# Shaping an antibody interface on the mRNA interferase RelE/StbE

Target, bacterial RelE/StbE: MPFEILYHPDVKLYDLQNIDKKTREKIKNVIEKRLRVAPQHYGKPLRKTLKGYWKLRVGDYRVVFKISGDEIWILGIIHRKDVY

Starting antibody Fv: VH: QVQLVQSGAEVKKPGASVKVSCKASGYTFTRFVIHWVRQAPGQGLEWMGTILPKNGITNYAQKFQGRVSMTRDTSTSTVYMELSSLRYEDTAVYYCARGNVFREGEPTFPLRRVLAYWGQGTLVTVSS VL: QSVLTQPASVSGSPGQSITISCTGTSSNIGRYNFVSWYQQHPGKAPKLMIYEVSERPSGVSSRFSGSKSGNTASLTISGLQAEDEADYYCFSYADNNPYVFGGGTKLTVL

Predicted starting complex, target first:
């Protein structure tokens, strides 16, 4: 079934303010093209305390998402230098 | 153990400012959002705003825009909330709270709005 | 003022189950599955009871459960005990502010 991509409001509040417009557009395009069709193919599941969450690598960014029925919730867009 | 310890009670006159501190320990300070929530006597909880200590990004409730300032000092793992032009109705207990249910590590981003760890509260009394 | 409407009070007897509602709109509760619930005893800081509609944090009794239907989230407390007497707040997104608490519900155990 096709997935609906939903952006958690916290992404706008905390993540996007530090990402330039061109990079935001590139990340959005990758999310929309890959996750809507095949989230489990392009994403990697997180484990342990992060079980049930997924990540997608987009250049220097990590996109954290959750699959809920027919919906994919984008929960964070974090630069890899800020993850550790 | 995640711990948030707030500064002591304050008594202020109308028109003054107050600055409440919230010192964090037991986790990586810079990676977790801190919320500020107040509660006037006999009233409900009121969300005031957030700060992300990593980069200082703040988000304020519309009601407090122009009167509230949230800052942090990463060297002391402390956040501050300053409320200016105080009125009698600003009398309240002011809480800091850390987002996310996880005690350590990842993920800091999925559950930022989940106020899992709370400071003890700071009573601010505005009186003549 | 709050876009999230809770009843002002509910009551129940020890051993009974009660439900506290939190009603928003299709643009907040109806859209997002990220409602959280907080318990507050007099003079104490709030305590997280439920997050993401129905998830229970470690250390919270299984007597507490959460659900959502349409624009209404619900907190259910089964096997009521005297220590459950407290104020309960829902918390979620709002259009004009990023977040908002419901007005709160006083639970009385009779």
């Amino acid at each position: 079934m096709p997935f609906e991509i939903l952006y958690h409001p916290d992404v706008k509040l905390y993540d996007l303010q530090n990402i330039d417009k061109k990079t935001r557009e590139k990340i959005k395009n990758v999310i929309e093209k890959r996750l809507r069709v095949a989230p489990q193919h392009y994403g990697k599941p997180l484990r342990k305390t992060l079980k049930g969450y997924w990540k997608l690598r987009v250049g220097d960014y990590r996109v954290v998402f959750k699959i809920s029925g027919d919906e994919i919730w984008i929960l964070g867009i974090i630069h890899r230098k800020d993850v550790y | 153990q995640v711990q948030l310890v707030q500064s002591g009670a304050e008594v202020k006159k109308p028109g003054a400012s107050v600055k409440v501190s919230c010192k964090a320990s037991g986790y990586t300070f810079t990676r977790f959002v801190i919320h500020w929530v107040r509660q006037a006597p006999g009233q409900g909880l009121e969300w005031m705003g957030t700060i992300l200590p990593k980069n200082g990004i703040t988000n304020y409730a519309q009601k407090f825009q122009g009167r509230v300032s949230m800052t942090r000092d990463t060297s002391t793992s402390t956040v501050y909330m300053e409320l200016s032009s105080l009125r009698y109705e600003d009398t309240a207990v002011y809480y800091c709270a850390r987002g996310n249910v996880f005690r350590e590590g990842e993920p800091t981003f999925p559950l930022r709005r989940v106020l899992a760890y709370w400071g003890q509260g700071t009573l601010v009394t505005v009186s003549s | 003022q709050s876009v999230l409407t809770q009843p002002a009070s509910v009551s129940g007897s020890p051993g009974q189950s009660i439900t506290i509602s939190c009603t928003g709109t299709s643009s907040n509760i109806g859209r997002y599955n990220f409602v959280s619930w907080y318990q507050q005893h007099p003079g104490k800081a709030p305590k997280l009871m439920i997050y993401e509609v129905s998830e229970r944090p470690s250390g919270v009794s299984s007597r507490f459960s959460g659900s959502k239907s349409g624009n209404t989230a619900s907190l259910t407390i089964s096997g009521l005990q005297a220590e459950d007497e407290a104020d309960y707040y829902c918390f979620s997104y709002a259009d004009n502010n990023p977040y908002v608490f419901g007005g709160g519900t006083k639970l009385t155990v009779l």

The starting antibody covered a helical stretch including P9, D10, Y14 and D15, a strand surface including Y53, V64 and L75, and the tail from D82 to Y84. Antibody residues carry VH or VL, numbered sequentially along each chain; residues without a chain label are the target's.

All structures were computer models, and every effect on binding was predicted from them rather than measured. Each variant was compared with the template, the best design up to that point.

## The heavy-chain loops

VH R113W, in CDR-H3, ranked about level with the starting template. Arginine had hydrogen-bonded to H8 and packed against it, whereas tryptophan lay against H8, D10 and L75. Broader packing may have offset the lost bond. Arginine stayed.

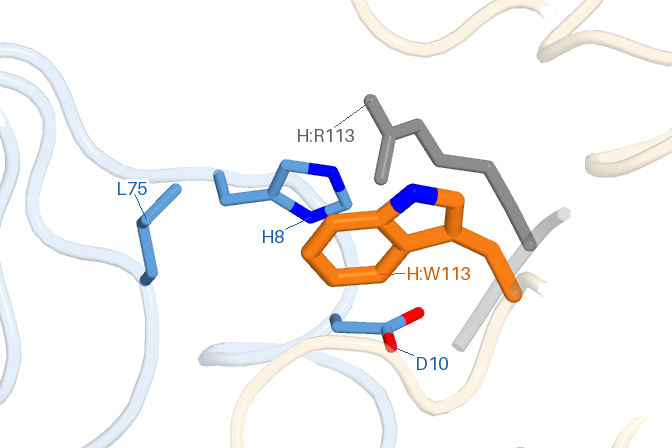
VH R113W beside target H8, D10 and L75, with the old side chain gray, the new one orange and target residues blue. These views use one predicted model apiece and draw its polar contacts as dashes; the text goes by what most predictions agree on, which may be fewer bonds.

VH L111D, in the same loop, was predicted to impair binding. Leucine had only grazed Y53, but aspartate made no stable contact, and VH F102 and VH P110 lost their packing on T49 and Y53, respectively. A charge here may have unsettled the loop.

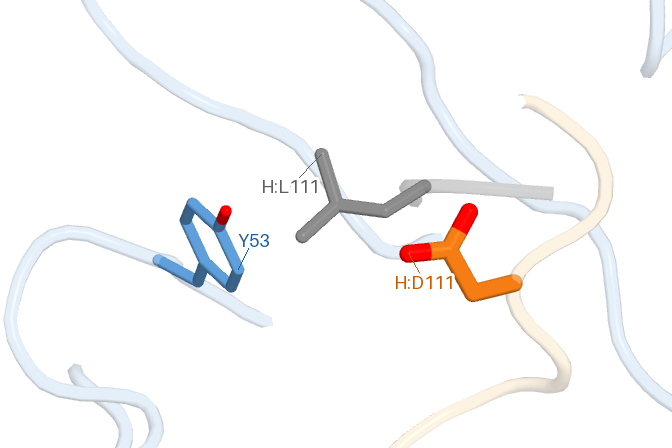
VH L111D with target Y53.

Pairing VH I57L in CDR-H2 with VH F109M in CDR-H3 left the ranking essentially unchanged. Leucine kept the contact with Q17 and added Y14, while methionine retained V64 and exchanged I78 for L50. Both preserved hydrophobic character, and neither was kept.

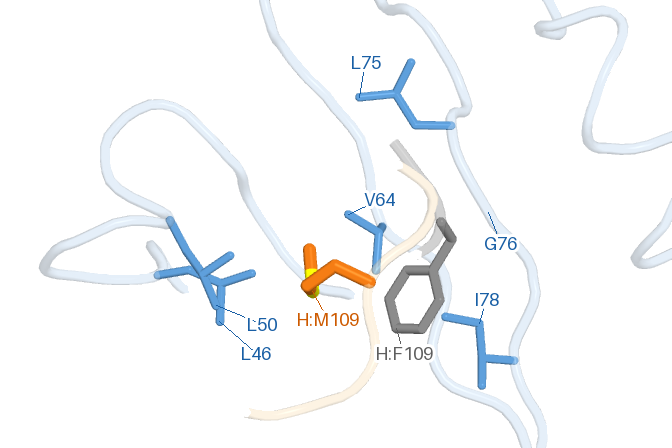
VH F109M near target L50, V64 and I78.

VH F109I alone was predicted to improve binding and became the template. Phenylalanine had packed against V64 and I78, yet isoleucine merely brushed T49, so the contacts did not explain the gain. A compact, beta-branched side chain may have suited the loop's shape.

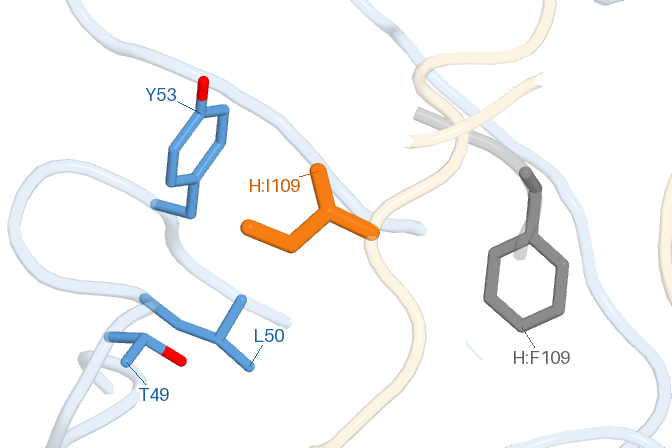
VH F109I near target T49, L50 and Y53, with the old binder overlaid on the new pose.

The predicted effect of VH V101R, also in CDR-H3, was negative. Valine had made no lasting contact, while arginine hydrogen-bonded to the backbone of D82. However, VH P110 lost V64, suggesting that the long, charged side chain disturbed packing elsewhere.

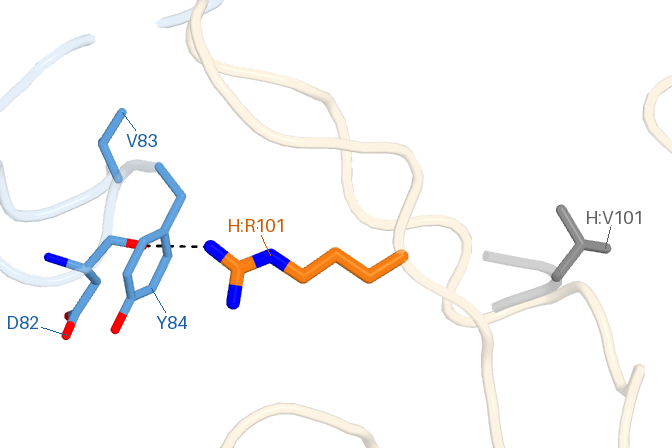
VH V101R near target D82, V83 and Y84, with the old binder overlaid on the new pose.

Further along the loop, VH G105W ranked far worse. Glycine had scarcely reached Y84; tryptophan packed against T49, L50 and Y53, but VH N59 lost L13 and VH P110 lost V64. The loop may have needed glycine's small size or backbone freedom more than extra contact.

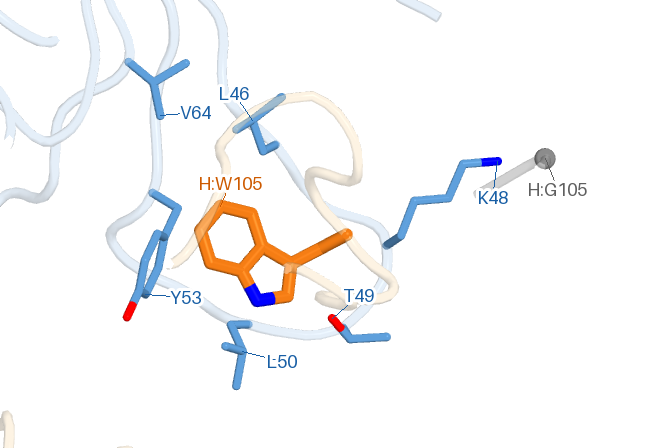
VH G105W near target T49, L50 and Y53, with the old binder overlaid on the new pose.

## CDR-L3 and its heavy-chain neighbors

VL Y93F, in CDR-L3, was predicted to impair binding. Both rings packed against P9, leaving no obvious cause in the contacts. The substitution removed only a hydroxyl, which may have suited the polar surroundings near D10.

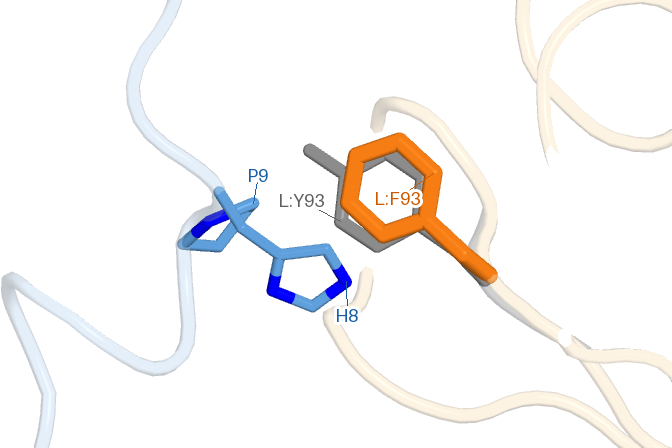
VL Y93F beside target H8 and P9, with the old binder overlaid on the new pose.

Together, VH E106D and VH I109F ranked far below the template. The shortened acid remained at the fringe of the interface, near Y84. The restored phenylalanine packed against L50, Y53, V64 and L75, while VH P110 lost V64. The reversal agreed with the earlier preference for isoleucine, although the aspartate could have contributed.

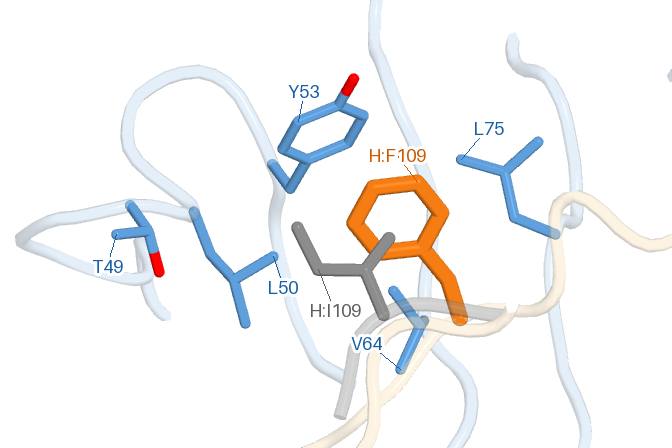
VH I109F among target L50, Y53, V64 and L75.

VH T50V in CDR-H2, combined with VH I109L, had a negative predicted effect. Valine, lacking threonine's hydroxyl, replaced a hydrogen bond to Y14 with packing alone, and leucine reached V64. Either the lost bond or the altered branching in CDR-H3 could have been responsible.

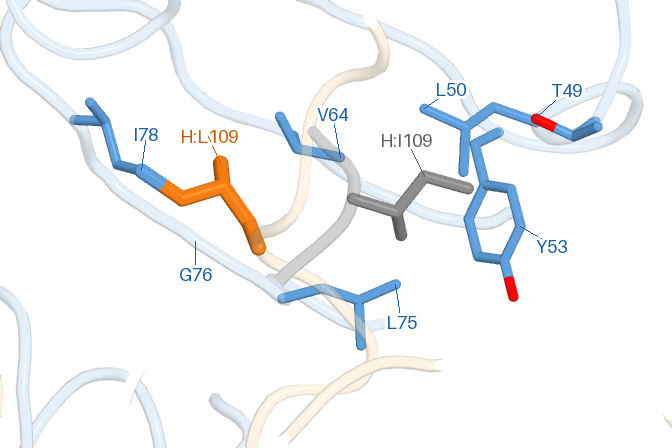
VH I109L near target T49, V64 and L75.

## Around target H8 and W73

VH T50V with VL F34K, in CDR-L1, ranked far worse. The template's threonine had bonded to Y14 and its phenylalanine had packed against H8 and L75, but the variant could not be placed reliably on the target. Losing that bond while bringing a charge beside L75 was a plausible cause, though the effects could not be separated.

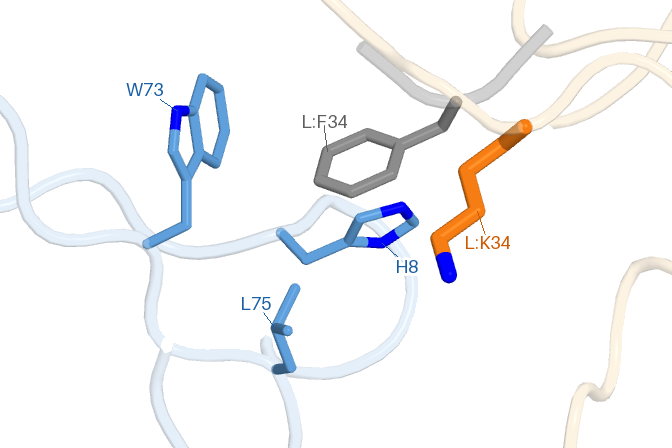
VL F34K with target H8, W73 and L75.

VH R113P was predicted to impair binding severely. In this template, arginine engaged H8 and formed a salt bridge with D10; proline held neither. Since tryptophan had been tolerated earlier, the position seemed to need a side chain able to reach this patch, or a backbone free of proline's constraint.

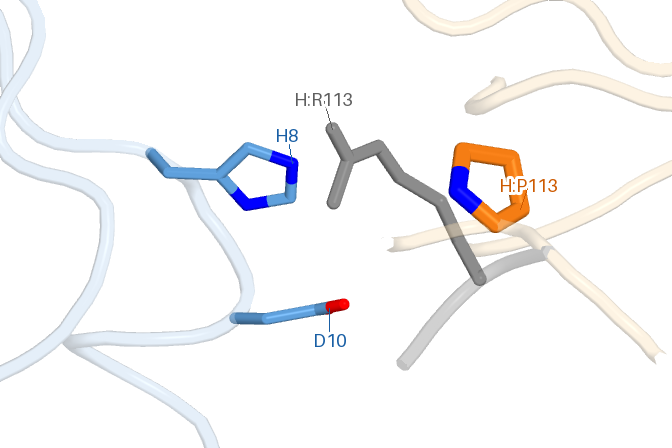
VH R113P with target H8 and D10.

VL F34L made little difference to the ranking. Leucine kept the packing against H8 but lost L75, suggesting that the aromatic ring was dispensable. The template stayed unchanged.

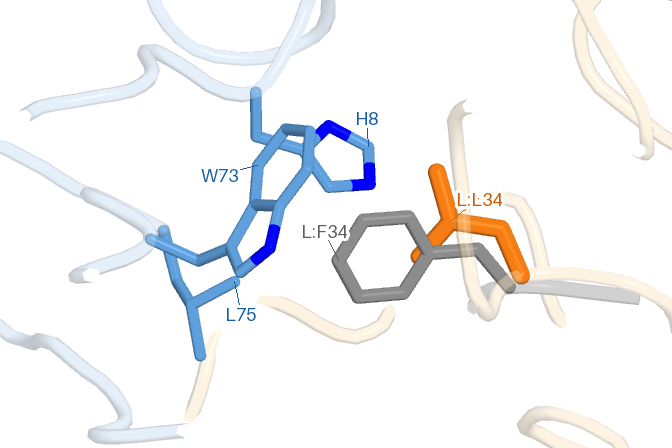
VL F34L near target H8, W73 and L75.

Also in CDR-L1, VL R31L ranked worse. Both side chains packed against W73, so the contacts offered no clear explanation. Arginine's charge may have suited the neighboring indole ring or the surrounding solvent better.

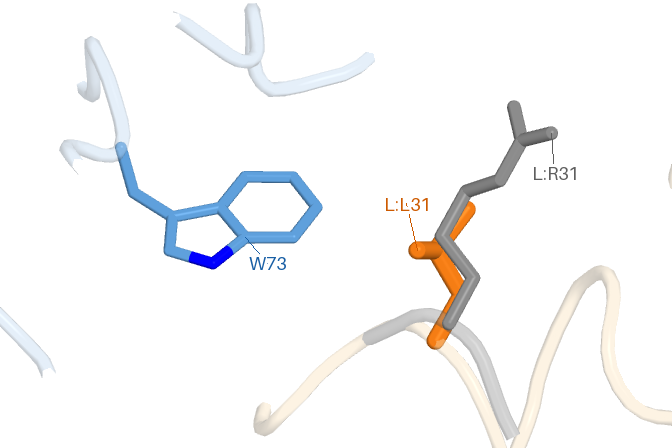
VL R31L beside target W73.

VL F34G had a roughly neutral predicted effect and was not retained. Glycine gave up the packing on H8 and L75, while VH N55 gained contact with N18. Like the leucine variant, this suggested that the original packing contributed little.

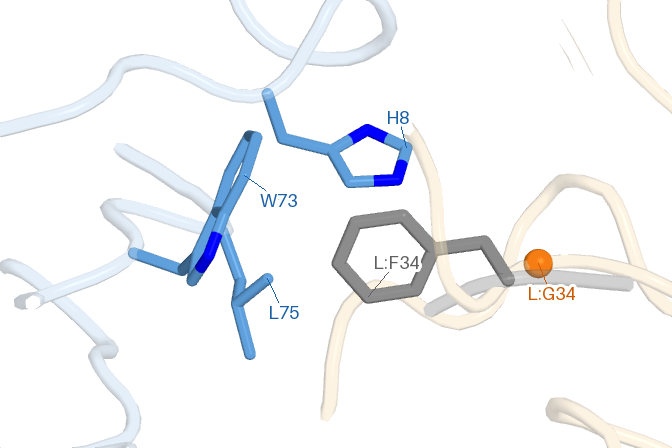
VL F34G with target H8, W73 and L75.

## CDR-H3 across the helix and strands

VH R112Y was predicted to improve binding and joined VH F109I in the template. Arginine had packed against Y14 and formed a salt bridge with D15. Tyrosine packed against D10, Y14 and D15 and hydrogen-bonded to D15, while VH P110 gained I78. The ring probably covered this surface better while preserving a polar link.

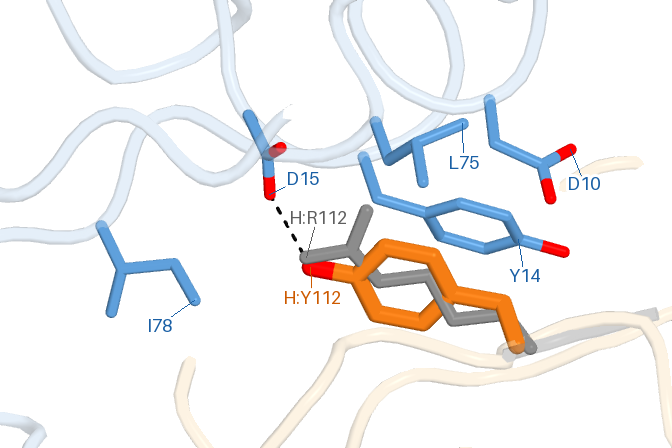
VH R112Y beside target D10, Y14 and D15.

VH E104L together with VH P107E ranked better and was carried forward. The original glutamate had made no stable contact, and the proline had only skimmed R47 and T49. Now leucine packed against L46 and Y53, while the new glutamate lay against L46, K55 and R62, forming a salt bridge with R62. The pose shifted, and VH R31 gained a salt bridge with D82, although some packing was lost elsewhere. Matching a hydrophobe to a nonpolar patch and an acid to a basic one probably helped, but neither substitution was tested alone.

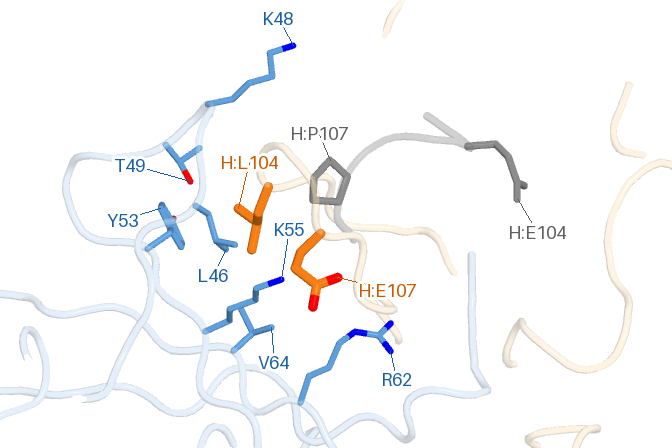
VH E104L and VH P107E near target L46, Y53, K55 and R62.

## The interface as a whole

The best design combined VH E104L, VH P107E, VH F109I and VH R112Y. It ranked far better than the start, and its interface was modelled with confidence.

Final antibody Fv: VH: QVQLVQSGAEVKKPGASVKVSCKASGYTFTRFVIHWVRQAPGQGLEWMGTILPKNGITNYAQKFQGRVSMTRDTSTSTVYMELSSLRYEDTAVYYCARGNVFRLGEETIPLYRVLAYWGQGTLVTVSS VL: QSVLTQPASVSGSPGQSITISCTGTSSNIGRYNFVSWYQQHPGKAPKLMIYEVSERPSGVSSRFSGSKSGNTASLTISGLQAEDEADYYCFSYADNNPYVFGGGTKLTVL

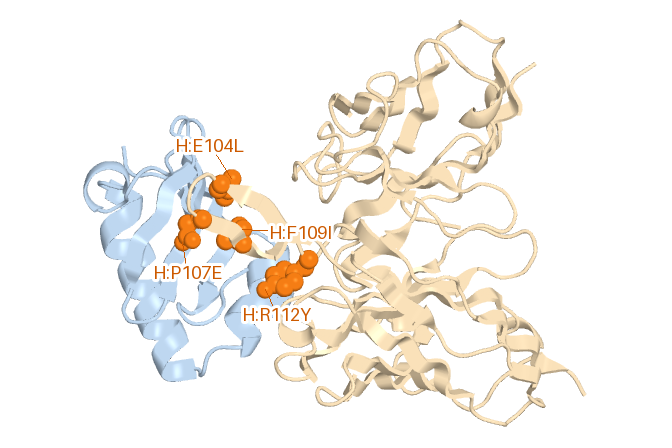
The final complex, with the target pale blue, the binder pale orange and the side chains that differ from the start as orange spheres.

The predictions favored an interface built around CDR-H3. On the strand side, they favored compact hydrophobes: VH I109, which finally packed against V64 and L75, and VH L104 against L46 and Y53, the latter paired with acidic VH E107 facing R62. On the helical side, they favored aromatic and hydrogen-bonding groups around D10, Y14 and D15, supplied by VH Y112 and VL Y93 and supported in the model by VH T50 and VL Y99. Basic side chains met the target's acids, with VH R113 at D10 and VH R31 and VH K54 at D82.

VL F34 tolerated smaller uncharged replacements. The predictions disfavored arginine at VH 101, bulk at VH 105, an acid at VH 111, proline at VH 113, leucine at VL 31 and removal of the VL Y93 hydroxyl. Added contact tended to be favored only where it seemed to suit both the target's chemistry and the shape of the loop.